# A minibinder against a Clostridium LexA DNA-binding domain protein

The starting design is a helical binder of 78 residues that rests its third helix against the target, a LexA repressor DNA-binding domain-containing protein from Clostridium. All structures and effects on binding described here come from computation, not from experiment.

Target sequence: MLTEKQQEILDIIKNYIGKEKISPTVREIGKLAGLASTSSVHAHIERLERKGYIYRSSNCPRSIRIKDNI

Starting design: SKEEEKKIAKELKEKFKIDKEFIRSLKGADKKIIRKLKKESKKKVKKLKELFAGFPLLRDVVENFLAEIEDIFNELLQ

This is the structural model for those sequences.
């Protein structure tokens, strides 16, 4: 179950990838979500990853991918 | 100021750490009690978020805390 803010962040990521064809950075996600704290942005993204809504690679800064089967 | 807000945000995170530890300690408690506490806790945290609407760093810390307790309570209710 996602909070309203986490759903908003997931939607931001989906829209960004759909338009730009690349992953947003953490900074770009934070700006679009209206979050002032970078550590808060990281925490939300980590929760989305842990819950299986997104994947990312440790070797690439623009590596967020949406899980297809959700 | 921004430095004062950062200092307060750090203090708030420490208080929330204690709150999260308390909630985790309820593992195995009566689920009716856990559901009641979840509802009351989320209401209080959402009110706190509204109080900090003019303080973006504090608002963000509270928003993150709301997500954290949602996860902890849901895990306890499995």
């Amino acid at each position: 179950m996602l909070t309203e803010k986490q759903q908003e962040i997931l939607d931001i990521i989906k829209n960004y990838i759909g338009k730009e064809k690349i992953s947003p950075t953490v900074r770009e996600i934070g700006k679009l979500a209206g979050l002032a704290s970078t550590s808060s942005v990281h925490a939300h993204i980590e929760r989305l990853e842990r819950k299986g809504y997104i994947y990312r690679s440790s070797n690439c800064p623009r590596s967020i991918r949406i899980k297809d089967n959700i | 100021s921004k430095e004062e807000e950062k200092k307060i945000a750090k203090e708030l995170k420490e208080k929330f750490k204690i709150d999260k530890e308390f909630i985790r300690s309820l593992k195995g408690a009566d689920k009716k009690i856990i559901r009641k506490l979840k509802k009351e806790s989320k209401k209080k945290v959402k009110k706190l978020k509204e109080l900090f609407a003019g303080f973006p760093l504090l608002r963000d810390v509270v928003e993150n805390f709301l997500a954290e307790i949602e996860d902890i309570f849901n895990e306890l209710l499995q």

At one end of the interface, binder residues L57, R59 and D60 meet the target loop running from G34 to S37, where R59 and D60 make backbone hydrogen bonds. Further along, binder E63 lies against target K5, N64 hydrogen-bonds to target R47, and A67 sits against that same arginine. Binder D71 forms salt bridges with target R50 and K51.

Each mutant is built from the reference, the best design so far, and compared with it. All changes are in the binder.

## E68P

With E68P, the modelled interface deteriorates. Binder E68, in helix 3, only grazes target R47, yet the proline mutant has no reliable placement on the target. Proline lacks the backbone NH that a helix needs, so it probably distorts the helix carrying the interface. The change is dropped.

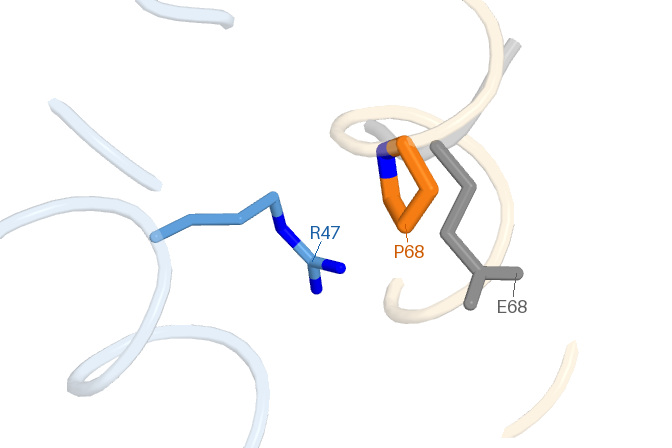
E68P laid onto the reference pose near target R47, with the old side chain in gray, the new one in orange and target residues in blue. In every panel, a dashed line is a polar contact in that particular model; the discussion ignores those that don't recur across predictions.

## K13E

The modelled interface improves with K13E. Binder K13, in helix 1, brushes target S39, while the glutamate has no lasting contact with the target. Elsewhere, binder A67 gains a contact with target Q6. Reversing the charge may shift the pose a little, but the contacts at position 13 do not explain the gain. This mutant becomes the reference.

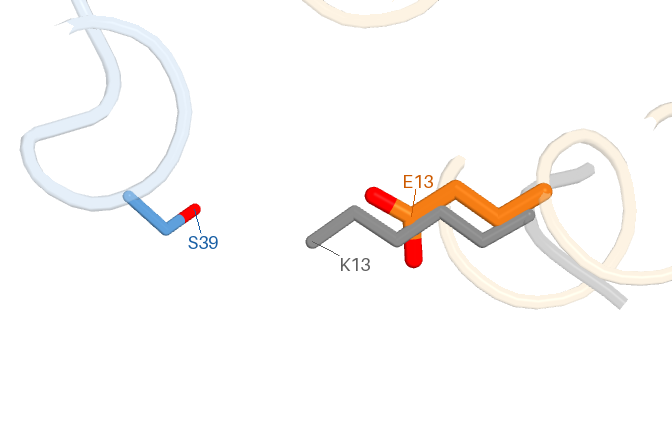
Close-up of K13E with target S39.

## D60E/A67D

D60E/A67D makes the modelled interface deteriorate sharply. In the reference, binder D60 nestles against target L35, A36, S37 and S40 and hydrogen-bonds to the backbone of A36 and S37, while A67 touches target Q6 and R47. The mutant has no dependable pose.

Glutamate keeps the charge at position 60 but adds a methylene group, which could carry the carboxylate past its backbone partners. Position 67 gains a charge at the same time, so this mutant cannot separate the two effects. Neither change is kept.

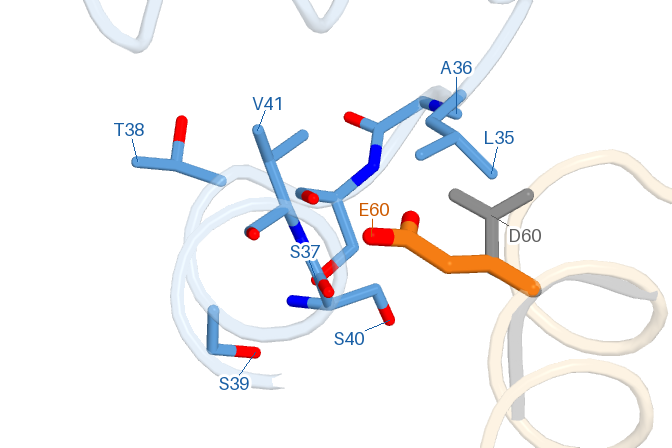
D60E laid onto the reference pose, with target residues L35 through V41.

## N74I

Under N74I, the modelled interface deteriorates. Binder N74, late in helix 3, lightly touches target M1. Isoleucine might seem a natural neighbour for methionine, but the mutant's binding position is uncertain. This edge of the site may suit a small polar group better than a branched hydrocarbon. N74 stays.

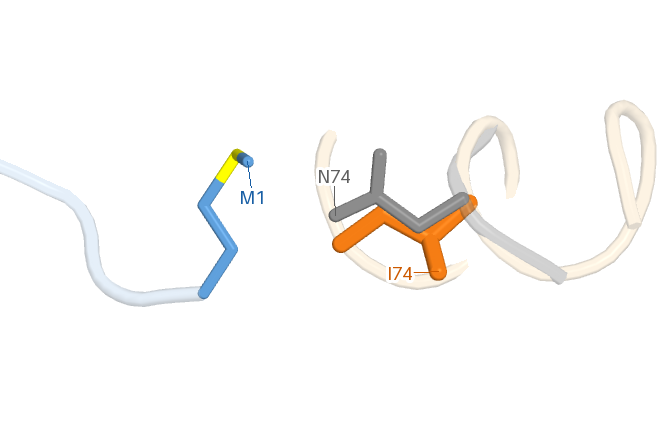
Close-up of N74I with target M1.

## P56W/D60T

The modelled interface deteriorates greatly with P56W/D60T. Binder P56 just reaches target A36, and D60 holds the backbone of the same loop. The mutant does not settle into a credible complex.

Threonine lacks the carboxylate that accepts those hydrogen bonds, while tryptophan adds bulk beside the loop and replaces a proline that may help start helix 3. Either could be responsible, and both changes are discarded.

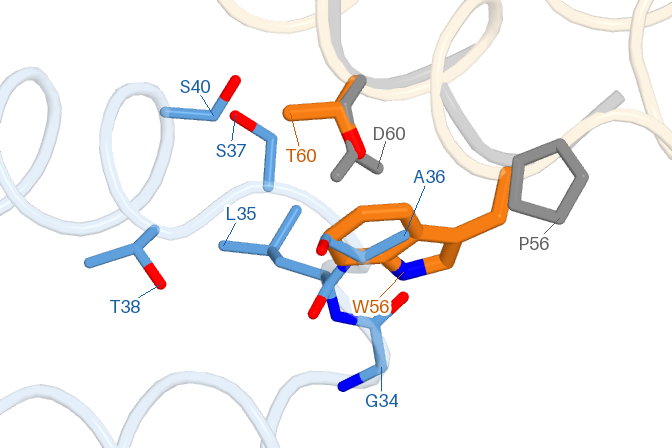
P56W/D60T laid onto the reference pose, with target G34 through T38 and S40.

## N74K

N74K brings a large deterioration in the modelled interface. The faint contact between binder N74 and target M1 gives way to a mutant with no trustworthy pose. A long, positive side chain may be unwelcome near the target's amino terminus. Since isoleucine also fares poorly, asparagine seems to matter more than its light contact suggests, and it is retained.

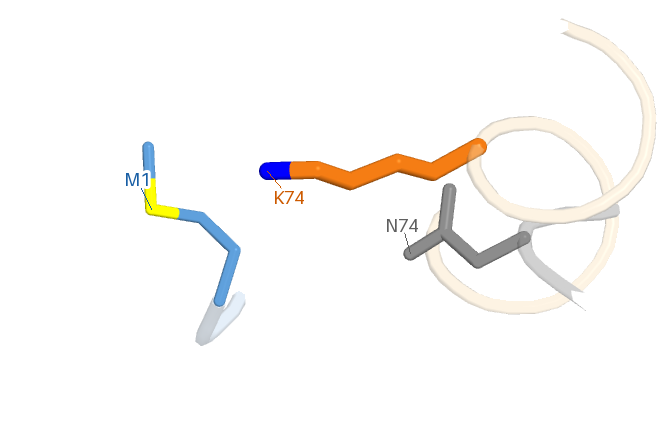
Close-up of N74K with target M1.

## E63T

With E63T, the modelled interface deteriorates markedly. Binder E63 lies against target K5, whereas the threonine mutant cannot be placed with confidence. Threonine is shorter and may fail to reach the lysine, and its branching close to the backbone is less favorable in a helix. The reference stands.

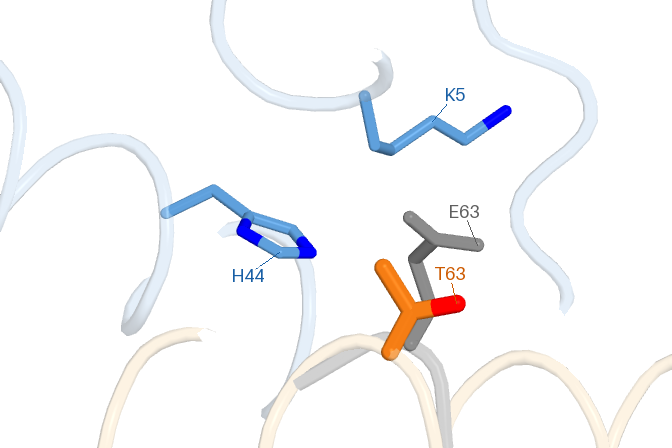
Close-up of E63T with target K5 and H44.

## N64R

A steep deterioration of the modelled interface follows N64R. Binder N64 hydrogen-bonds to target R47, and no convincing pose remains once it is replaced. Arginine cannot accept that hydrogen bond, and it likely brings both crowding and charge repulsion to the middle of the site. The change is not carried forward.

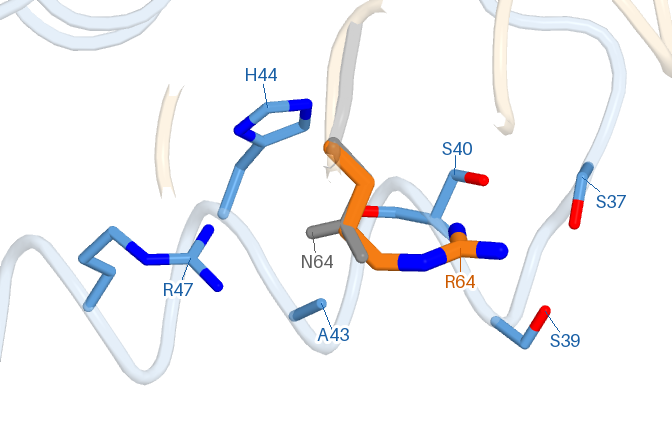
N64R laid onto the reference pose, with target S37, S39, S40, A43, H44 and R47.

## N64E/A67Y

For N64E/A67Y, the modelled interface deteriorates severely. Binder N64 and A67 both contact target R47 in the reference, but the mutant's placement is unreliable. Glutamate could in principle pair with the arginine, yet it is longer than asparagine, and tyrosine is far larger than alanine. Crowding at either position is plausible. Both changes are dropped.

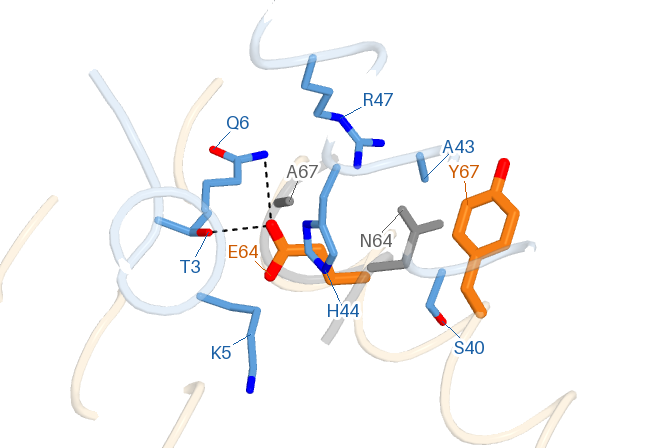
Close-up of N64E/A67Y with target T3, K5, Q6, S40, A43, H44 and R47.

## A29K/A67D

The modelled interface improves greatly with A29K/A67D. Binder position 29 lies in a loop and has no persistent target contact as either residue. At position 67, alanine merely rests against target Q6 and R47. Aspartate hydrogen-bonds to T3 and Q6, fits against both of them and H44, and forms a salt bridge with R47. Binder D71 also gains a hydrogen bond to target Q6, while giving up salt bridges with R47 and R50.

A short carboxylate appears well matched to this cluster of hydrogen-bond donors and positive charge. The contacts point to D67, although a contribution from K29 cannot be excluded. The result also suggests that D60E was the harmful part of D60E/A67D. Both changes enter the reference.

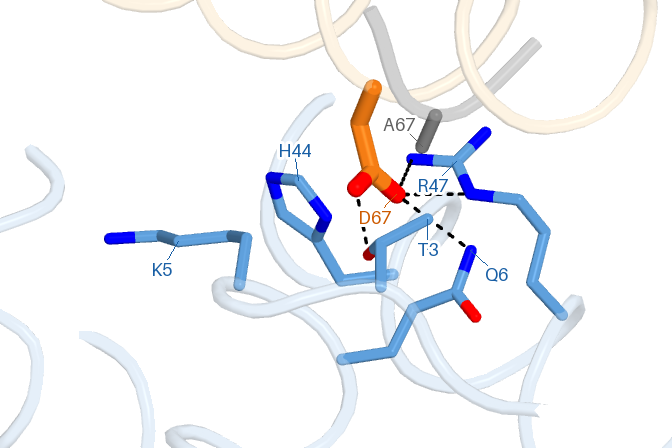
Close-up of A67D with target T3, K5, Q6, H44 and R47.

## N64Y/D67Y

N64Y/D67Y causes the modelled interface to deteriorate heavily. It removes the hydrogen bond from binder N64 to target R47 along with the carboxylate that links D67 to target T3, Q6 and R47, and no reliable pose emerges. The aromatic rings are probably too bulky here, though their separate effects are unknown. The reference is unchanged.

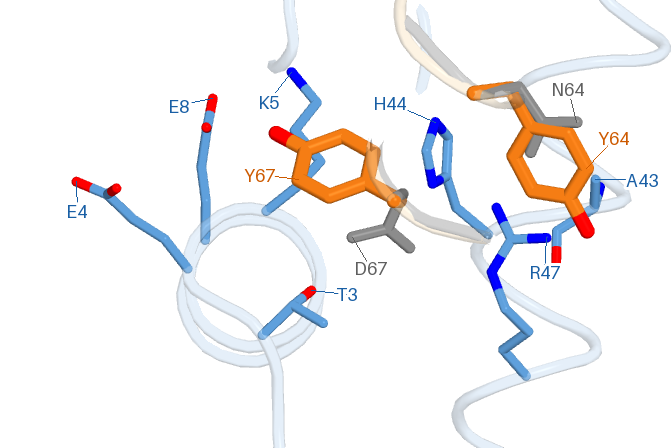
N64Y/D67Y laid onto the reference pose, with target T3, E4, K5, E8, A43, H44 and R47.

## V61L/D67L

With V61L/D67L, the modelled interface deteriorates substantially. Binder V61 only skims target S40, while D67 is deeply engaged, and the mutant's position on the target is unresolved. Leucine resembles aspartate in shape, but its side chain forms neither hydrogen bonds nor salt bridges. That loss is the likelier cause, although the extra bulk at position 61 may contribute. Neither change is kept.

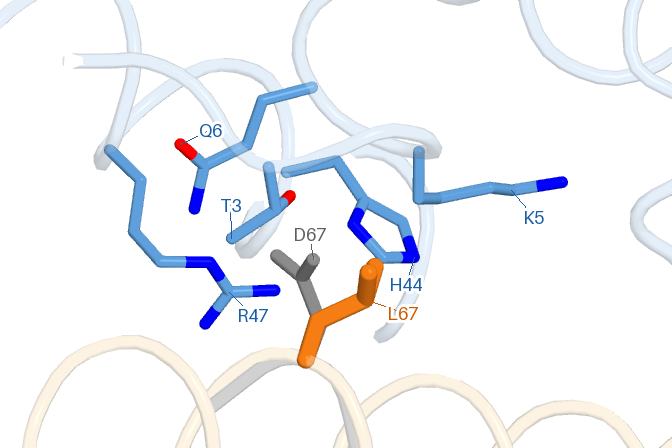
D67L laid onto the reference pose, with target T3, K5, Q6, H44 and R47.

## E63Q

E63Q improves the modelled interface. Glutamine lies against target K5 just as glutamate does, which suggests that reach matters more than charge here. Elsewhere, binder K46 in helix 2 gains a salt bridge with target E4, and D60 gains hydrogen bonds to target S37 and S40. Binder L57 loses contact with target A36 and S37, and D60 loses its packing against S37.

The binder seems to reseat itself slightly, trading some packing for polar contacts. This mutant becomes the reference.

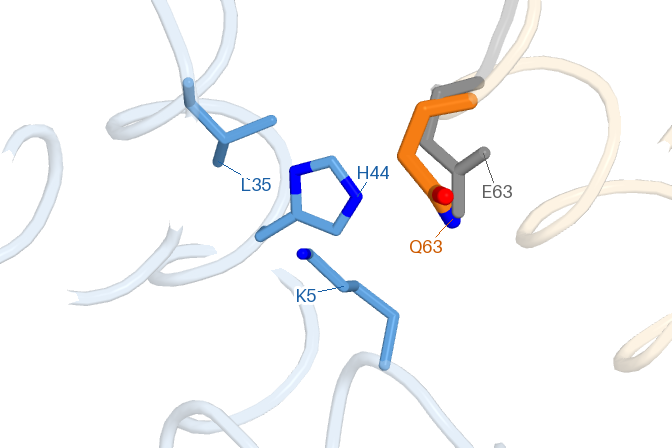
Close-up of E63Q with target K5, L35 and H44.

## K43A

The modelled interface is essentially unchanged by K43A. Binder position 43, in helix 2, makes no sustained contact with the target as lysine or alanine, consistent with the neutral result. The reference keeps K43.

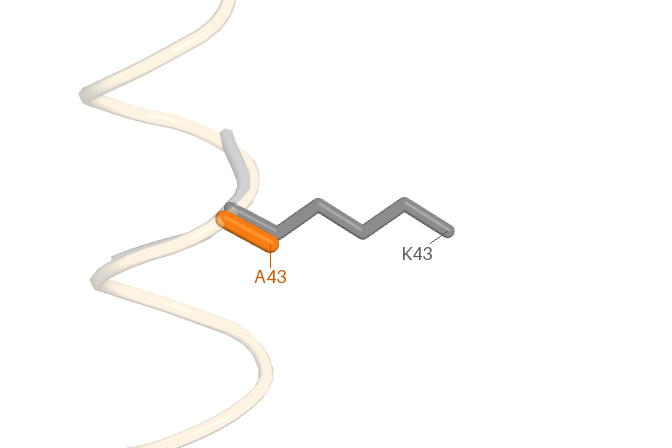
Close-up of K43A, with no target residue near enough to be drawn.

## E13K/L77I

With E13K/L77I, the modelled interface improves. Neither binder position 13 in helix 1 nor position 77 at the end of helix 3 has a stable target contact before or after, so the contacts offer no explanation, and neither change can be credited alone. The return to the original lysine shows that E13 is not required in this background. Both changes are carried forward.

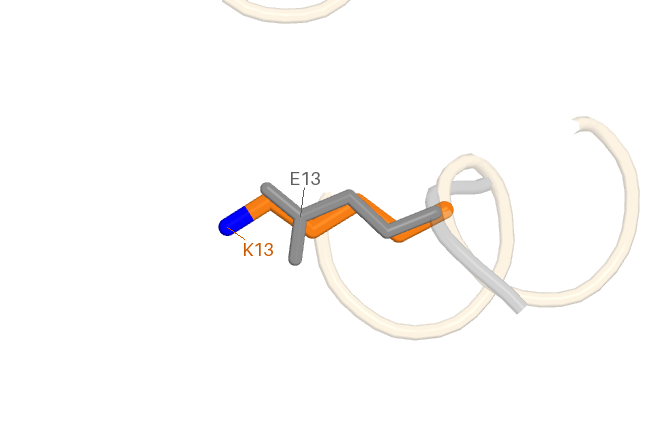
Close-up of E13K, with no target residue near enough to be drawn.

## Q63S

The modelled interface deteriorates under Q63S. Binder Q63 rests against target K5, whereas serine makes only glancing contacts with K5, L35 and H44. As with threonine, the side chain is probably too short to fill the space. Q63 stays.

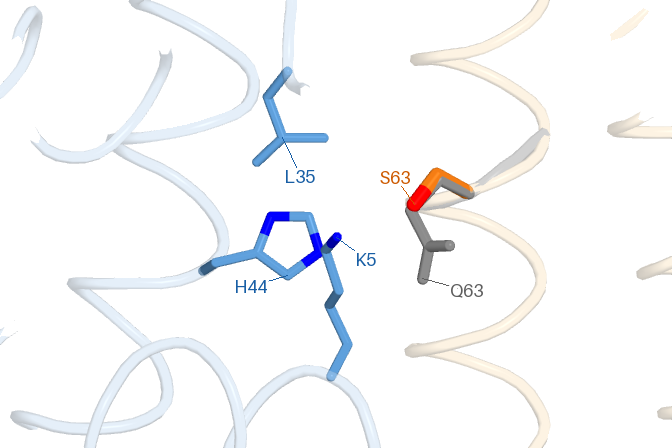
Close-up of Q63S with target K5, L35 and H44.

## The final design

The best design overall is the E13K/L77I mutant, which differs from the start by A29K/E63Q/A67D/L77I. Its modelled interface is greatly improved over the starting one and is predicted with confidence.

Final design: SKEEEKKIAKELKEKFKIDKEFIRSLKGKDKKIIRKLKKESKKKVKKLKELFAGFPLLRDVVQNFLDEIEDIFNELIQ

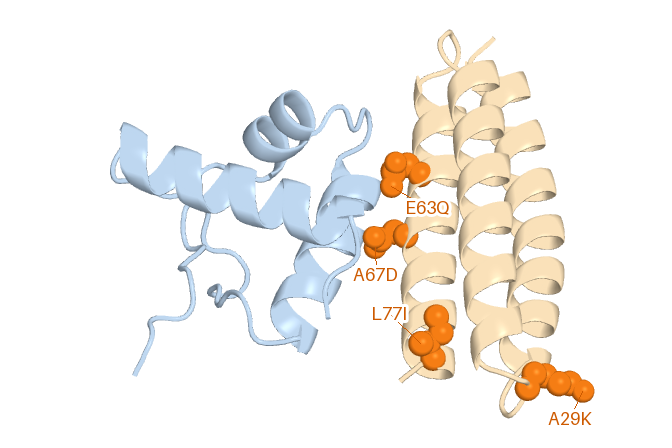
The final complex, with the target in pale blue, the binder in pale orange and the side chains that differ from the start as orange spheres.

## What this target wants from a binder

The predictions favor a helix with a polar, largely acidic face and two short carboxylates as anchors. Binder D60 holds the backbone of target A36 and S37 and the side chains of S37 and S40. Binder D67 links target T3, Q6, H44 and R47. Between them, position 63 favors a long side chain against target K5, preferably glutamine, and position 64 favors asparagine as a partner for R47.

Around this core, binder E68 pairs with target R47, D71 engages T3, Q6 and K51, and N74 rests against M1. Binder E70 contacts target T3 and the backbone of E4, despite lying near that residue's like charge. From helix 2, binder K42 and K46 form salt bridges with target E4.

The predictions disfavor proline at position 68, short side chains at 63, arginine at 64, and isoleucine or lysine at 74. Replacing D60, or placing bulky or hydrophobic residues at 64 and 67, also looks unfavorable, although that evidence comes from paired changes.